# Design review of a minibinder against archaeal ribosomal protein uS8

The binder covered a surface of archaeal small ribosomal subunit protein uS8 made mostly of loops, bordered by strands and the end of a helix. That surface offered exposed backbone, a few charged side chains, and nonpolar proline and phenylalanine rings. A 75-residue minibinder lay across it, making contact through two helices and the loop between them.

Target sequence: MQHDTLSDALSSINNAARQGKTHAMISPTSDLVKNVLIQLQQLGYIGVFELVEDGQGGKFKVEVKPQINECQPIKPNFAVGNDEFEKWAKRYLPAQGFGEILVTTSQGVMTHSKARKEDVGGKLLGYVY

Starting design: NKLLAEMTRKAIEYEKKDMEEFKEFMIKRFRKLLENDDFNPDFFIAEIEHYEKKIEFVEKRIKELEEKLKKLEKQ

Predicted starting complex, target first:
């Protein structure tokens, strides 16, 4: 059975936000999860996150901000061109200019807004608003 | 003890700052939603409910911390 660590991480953050908790615990860790957390932090949806040793590869302890309304994975991870992001934004985001789609690209994990500016395509990871 | 009271005071300051940042964020979202050509009243209502629920969560935490601080300062 294949485990999708990023999908689990985004769902855990979303659940914590919906319950009014101040933190979410994310395990297992990965570079992809870390890079997505960096993007969420830069966007102001989460605060500080730190690696907490638990004897089993560690967990991320993530400060969840009230700004999160919804934070969900996108499955499957569709590959999209740099000219297709607006179609996907309309599908997942509630209004023009609200929220961000997270994308993995050849230049790293970034928002769909930045991917458009950098003229790169990528694979959809999730969304936040 | 004095250290625990100081930590509680700092936690209260953090929660109040966090609440003010959230209020500013939501005011900007409300203005942007009202100006949007694709205005969706169901989403606007959902955003109001989001604001109210999150403010309630933070206000409750602040109140609990203030009661904790009051007890610590009486000891």
């Amino acid at each position: 059975m294949q485990h999708d660590t990023l999908s689990d991480a985004l769902s855990s953050i979303n659940n914590a936000a919906r319950q009014g908790k101040t933190h979410a615990m994310i395990s297992p860790t990965s570079d992809l999860v870390k890079n997505v957390l960096i993007q969420l932090q830069q966007l102001g949806y989460i605060g500080v996150f730190e690696l907490v040793e638990d004897g089993q590869g560690g967990k991320f302890k993530v400060e969840v901000k009230p700004q999160i309304n919804e934070c969900q994975p996108i499955k499957p991870n569709f590959a999209v061109g740099n000219d297709e992001f607006e179609k996907w934004a309309k599908r997942y985001l509630p209004a023009q200019g609200f929220g961000e789609i997270l994308v993995t690209t050849s230049q790293g994990v970034m928002t769909h807004s930045k991917a458009r500016k950098e003229d790169v395509g990528g694979k959809l990871l999730g969304y936040v608003y | 003890n004095k250290l625990l009271a100081e930590m509680t005071r700092k936690a209260i300051e953090y929660e109040k700052k966090d609440m003010e940042e959230f209020k500013e964020f939501m005011i900007k979202r409300f203005r942007k939603l009202l100006e949007n050509d694709d205005f969706n009243p169901d989403f606007f209502i959902a955003e109001i409910e989001h604001y109210e629920k999150k403010i309630e969560f933070v206000e409750k935490r602040i109140k609990e911390l203030e009661e904790k601080l009051k007890k610590l300062e009486k000891q």

All structures and outcomes here came from computational prediction and assessment of the interface, not from measurement. Each variant was built on, and compared with, the working design, meaning the best one up to that point. Mutations always refer to the binder.

Variant 1. With Glu15 to Ala, Lys32 to Glu and Glu47 to Ala installed, the design was predicted to be a far inferior binder. No reliable bound arrangement emerged. Lys32, in the first helix, had lain against target Gly97 and Phe98 and hydrogen-bonded to the Gly97 backbone, which a glutamate could not do as a donor. Glu47, in the second helix, had bonded to target Asn69, while Glu15 only grazed target Thr22. The three effects could not be separated.

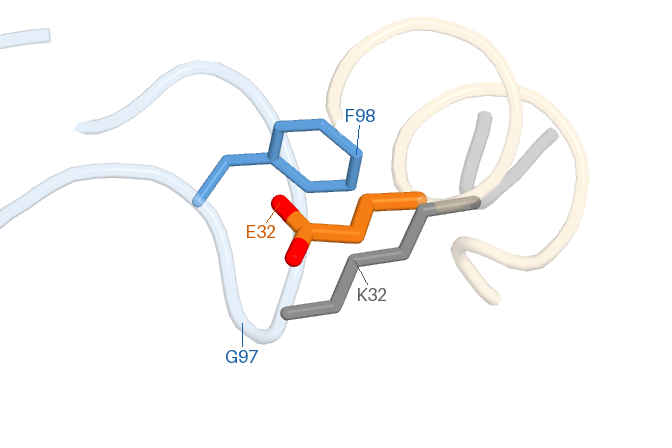
Lys32 to Glu, laid onto the earlier design's pose near target Gly97 and Phe98, with the old side chain gray, the new one orange and target residues blue. Throughout, dashed lines are the polar contacts of just the one model drawn; the text goes by what most predictions agree on, which may be fewer bonds.

Variant 2. Tyr14 to Phe, Phe22 to Leu and Glu47 to Asp together lowered predicted binding sharply. The model could not settle on a complex. In the first helix, Tyr14 lost the hydroxyl available for its bonds to target Glu63 and Lys65, and Phe22 lost the ring that had rested on target Pro66 and Gln67. Aspartate may also have been too short to reach target Asn69.

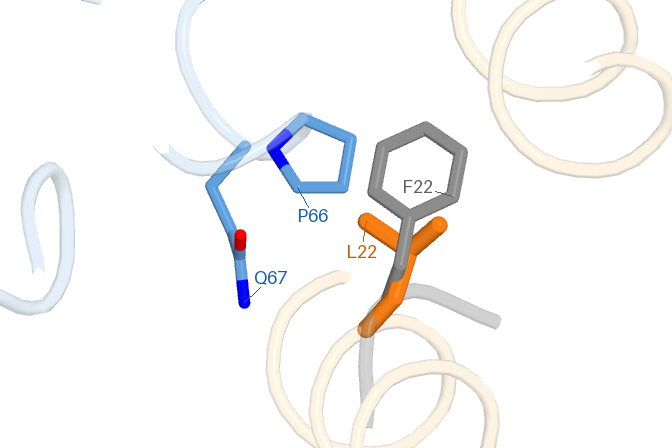
Phe22 to Leu beside target Pro66 and Gln67.

Variant 3. The modelled grip of the variant carrying Tyr14 to Leu, Arg29 to Ala and Glu47 to Lys loosened greatly. Its placement was too uncertain to read. Leucine could not reproduce the hydrogen bonds of Tyr14, alanine removed most of a first-helix side chain lying on target Phe98, and lysine reversed the charge facing target Asn69. Any of these might have contributed.

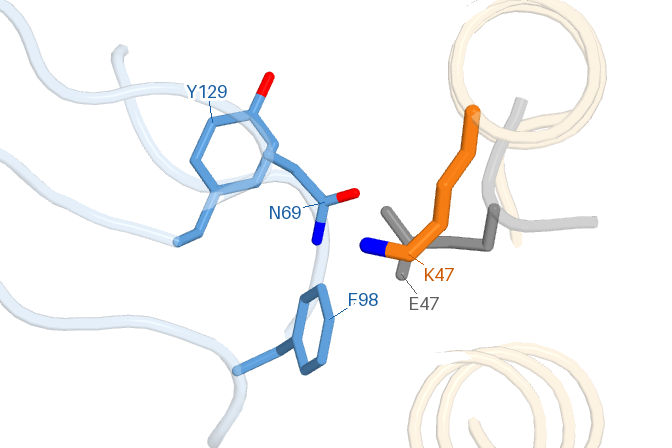
Glu47 to Lys with target Asn69, Phe98 and Tyr129.

Variant 4. Predicted binding under Lys54 to Arg was severely impaired. From the second helix, the lysine had lain along target Pro66 and hydrogen-bonded to the backbone of target Ala17, Pro66 and Ile68. Arginine kept the charge but gave no dependable complex, suggesting that its broad, flat tip did not fit where a compact amino group had.

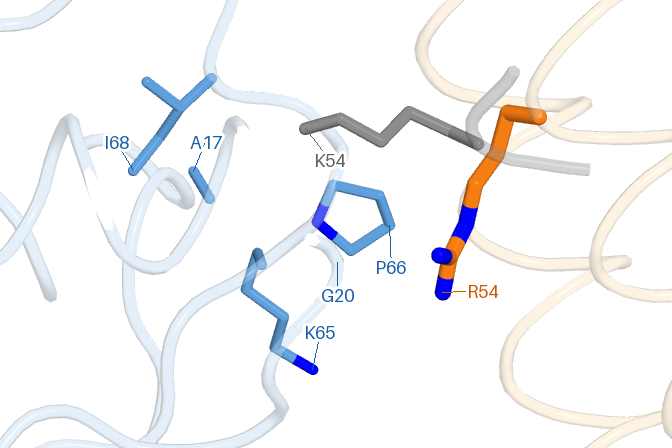
Lys54 to Arg among target Ala17, Gly20, Lys65, Pro66 and Ile68.

Variant 5. With Glu47 to Gln installed, the design was predicted to be a superior binder, and it became the working design. Glutamine kept the hydrogen bond to target Asn69. Binder His50 gained a bond to Asn69 and lost its bond to the target Ile68 backbone, while binder Lys54 lost its backbone bonds to Pro66 and Ile68. These contacts did not clearly explain the gain, though a neutral amide of the same reach may have been easier to bury than a charge.

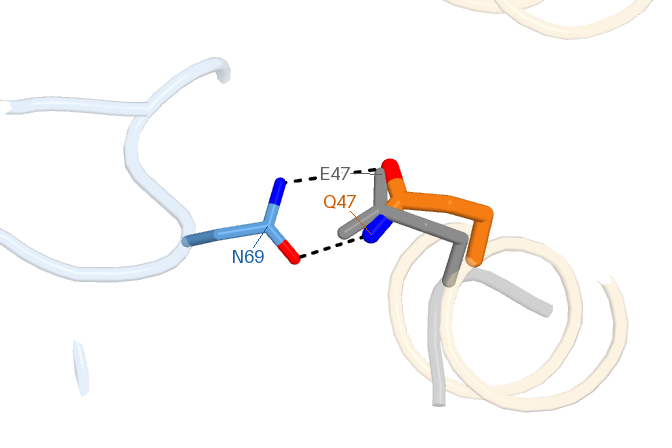
Glu47 to Gln next to target Asn69.

Variant 6. Val58 to Leu lowered computed binding steeply. The valine, in the second helix, had made no lasting target contact. Leucine reached target Pro66, but binder Phe57 came away from target Gln19, and binder Arg61 no longer rested on target Thr22. The longer side chain probably propped this end of the helix off the surface.

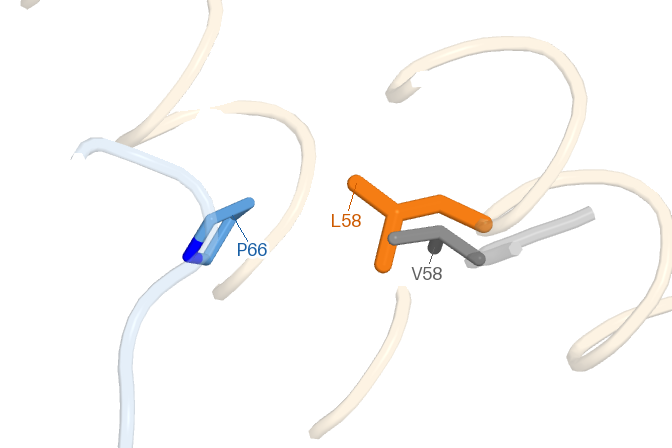
Val58 to Leu beside target Pro66.

Variant 7. The predicted grip of the variant combining Tyr14 to Lys, His50 to Phe and Lys53 to Arg tightened, and all three mutations entered the working design. Lys14 formed a salt bridge with target Glu63 in place of the tyrosine's hydrogen bond and packing. In the second helix, Phe50 lay against target Ile68 and Asn69, giving up the histidine's bonds to Asn69 and the target Pro66 backbone. Arg53 held no regular contact, whereas Lys53 had bonded to the target Arg18 backbone. Binder Asp18 also lost its salt bridge to target Lys65. The new charge pair and broader nonpolar contact were both plausible benefits, but neither was isolated.

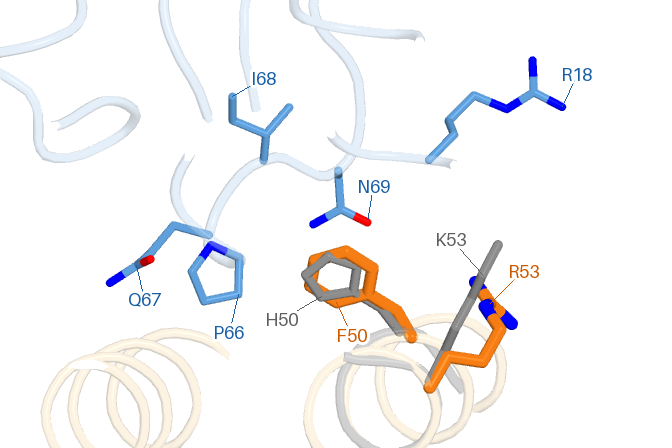
His50 to Phe and Lys53 to Arg with target Arg18, Pro66, Gln67, Ile68 and Asn69.

Variant 8. Modelled binding under Arg29 to Val was impaired. In the working design, the arginine lay on target Phe98 and also hydrogen-bonded to target Tyr45. Valine still touched Phe98 but could not make that bond, and binder Leu33 lost its own contact with the ring. The position appeared to benefit from both length and a polar tip.

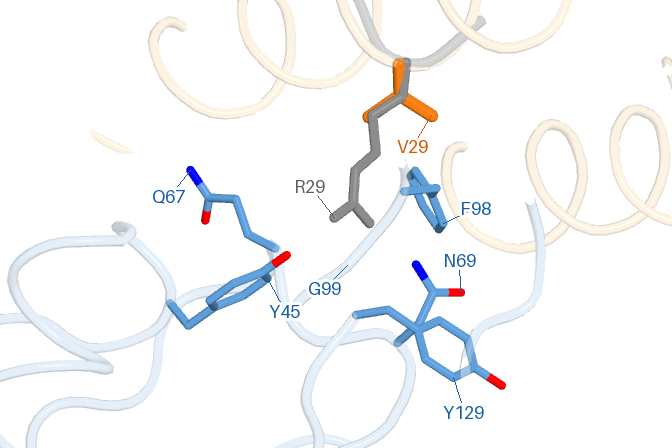
Arg29 to Val near target Tyr45 and Phe98.

Variant 9. With Phe25 to Leu, Arg29 to Tyr and Arg61 to Met installed, the design was expected to be a much poorer binder. No trustworthy complex was obtained. Phe25, in the first helix, had covered target Gln67, and Arg29 had engaged target Tyr45 and Phe98. Arg61, in the second helix, had bonded to the target Gly20 backbone, a role methionine could not fill. The responsible mutation remained unknown.

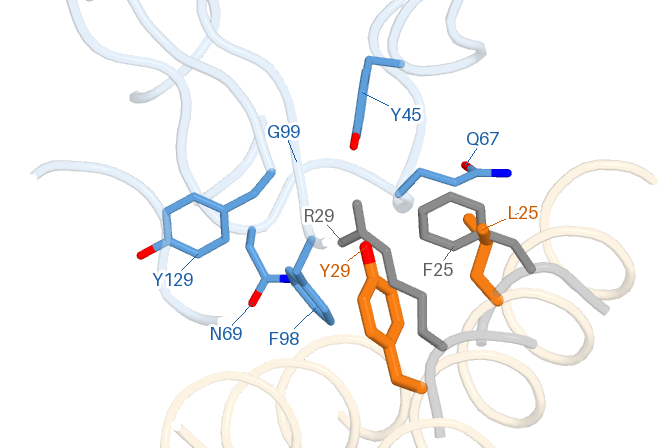
Arg29 to Tyr and Phe25 to Leu, laid onto the earlier design's pose near target Tyr45, Gln67 and Phe98.

Variant 10. Lys14 to Val lowered predicted binding. The salt bridge to target Glu63 disappeared, and the short, nonpolar valine found no lasting contact in its place. This supported a useful role for the lysine, without showing that it had driven the gain in variant 7.

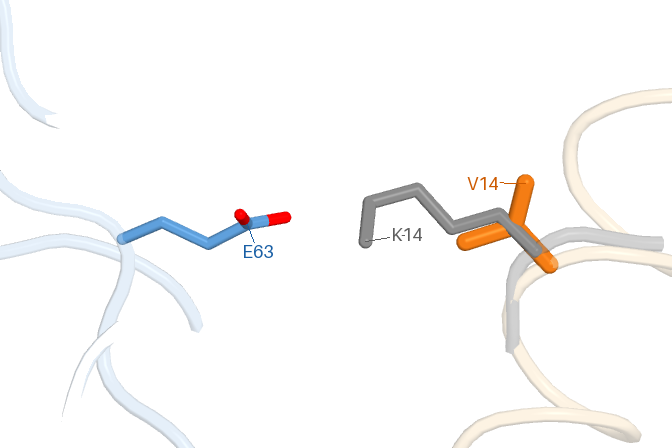
Lys14 to Val opposite target Glu63.

Variant 11. The computed grip of the variant carrying Met19 to Leu, Arg29 to His and Val58 to Leu loosened drastically. The binder's position was left unresolved. Met19, in the first helix, had not regularly touched the target, and histidine probably lacked the arginine's reach toward target Tyr45. Leu58 had already been costly alone and might have sufficed here.

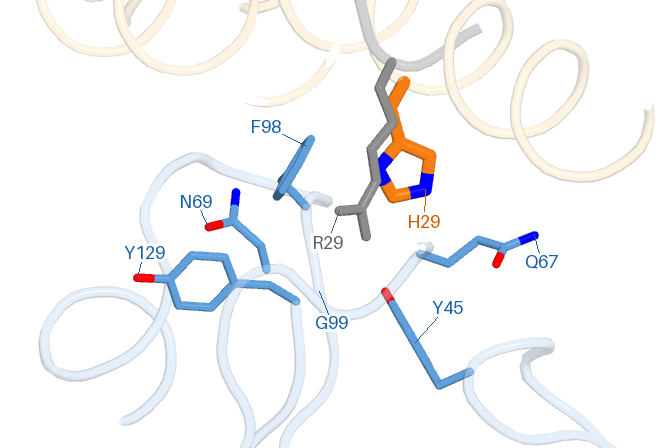
Arg29 to His near target Tyr45 and Phe98.

Variant 12. Predicted binding under Phe22 to Leu, this time alone, was impaired. Leucine still met target Pro66 and Gln67. Elsewhere, binder Phe50 gained contact with Gln67 while binder Phe57 lost target Gln19. The flat ring probably covered this loop more fully, and its removal seemed to shift how the second helix sat.

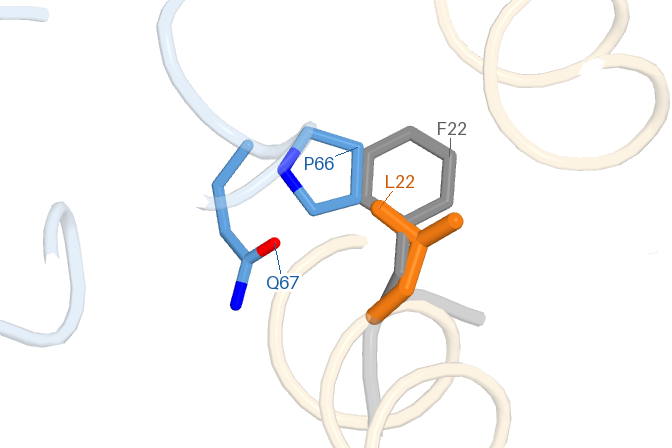
Phe22 to Leu against target Pro66 and Gln67.

Variant 13. With Arg29 to Tyr, Phe50 to Trp and Lys54 to Phe installed, the design was predicted to bind far more weakly. It found no convincing placement. Phe54 could not keep the lysine's bond to the target Ala17 backbone, Trp50 added bulk against target Ile68 and Asn69, and Tyr29 replaced the partner of target Tyr45. Crowding and lost hydrogen bonds were both possible causes.

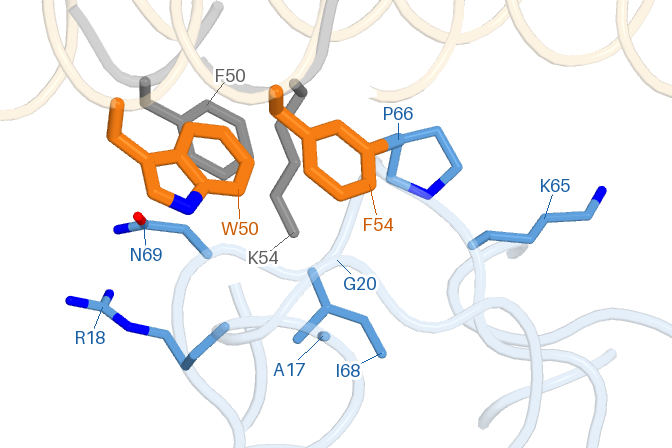
Phe50 to Trp and Lys54 to Phe with target Ala17, Pro66, Ile68 and Asn69.

Variant 14. Arg61 to His lowered modelled binding. Arginine had stretched along target Thr22 and bonded to the target Gly20 backbone. Histidine only brushed Thr22 and made no such bond, most likely because it was too short.

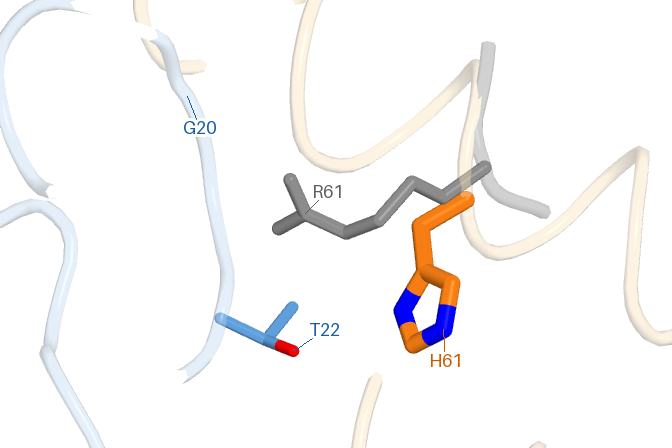
Arg61 to His near target Gly20 and Thr22.

Variant 15. The predicted grip of the Phe50 to Val variant loosened greatly. The ring had covered target Ile68 and Asn69, whereas valine scarcely reached Asn69. Binder Lys54 regained its bond to the Ile68 backbone, but that apparently could not make up for the lost packing in the middle of the interface.

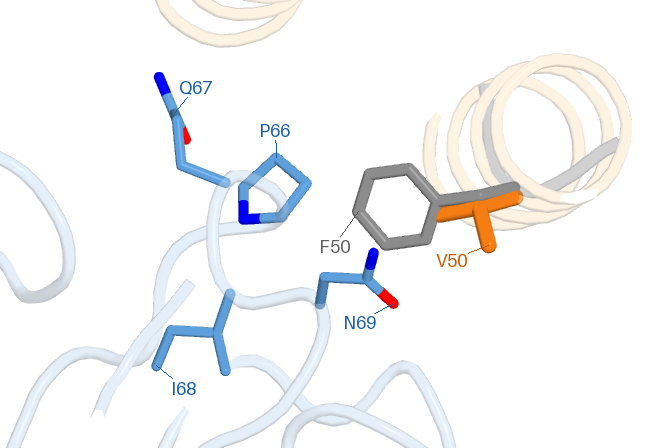
Phe50 to Val beside target Ile68 and Asn69.

Variant 16. Predicted binding under Lys54 to Tyr was severely impaired. The lysine had run along target Pro66 to the target Ala17 backbone, and with tyrosine no credible complex formed. As with arginine, a bulkier group seemed not to fit this site, even one able to donate a hydrogen bond.

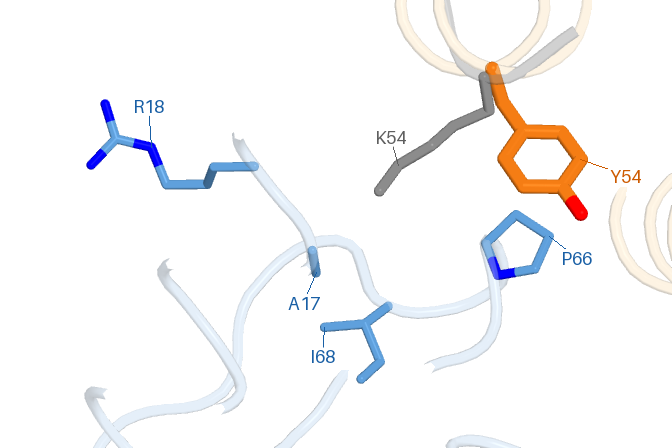
Lys54 to Tyr, laid onto the earlier design's pose near target Ala17, Arg18, Pro66 and Ile68.

The best design overall was variant 7, carrying Tyr14 to Lys, Glu47 to Gln, His50 to Phe and Lys53 to Arg. It was predicted to bind far better than the starting design, and its interface was modelled with confidence.

Final design: NKLLAEMTRKAIEKEKKDMEEFKEFMIKRFRKLLENDDFNPDFFIAQIEFYERKIEFVEKRIKELEEKLKKLEKQ

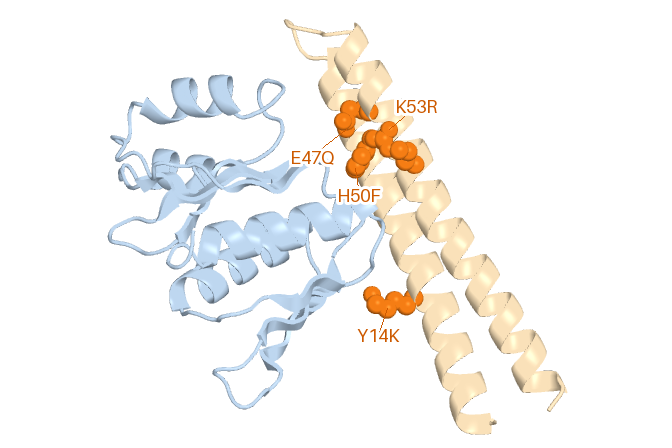
The whole final complex, with the target pale blue, the binder pale orange and the side chains that differ from the start as orange spheres.

The predictions favored aromatic cover over the target stretch from Pro66 to Asn69. Phenylalanine was preferred to leucine at binder position 22, and strongly to valine at 50. Phe25 also lay there, though it was never changed alone. Beside target Asn69, position 47 did better with neutral glutamine than with glutamate.

Around that core, the predictions favored long, positively charged binder side chains: Lys14 for target Glu63, Arg29 for Tyr45 and Phe98, Lys54 for the Ala17 backbone, and Arg61 for Gly20 and Thr22. Binder Lys32, Leu33, Asn36 and Phe43 held the target loop spanning Pro94 to Phe98, and Phe57 covered Gln19 and Gly20, but none was tested individually. Binder Asp18 ended near the like charge of target Glu63, a possible repulsion that remained unexamined. The changes to avoid, by these predictions, were shorter side chains at 14, 29, 50 or 61, bulkier replacements for Lys54, and leucine in place of Val58.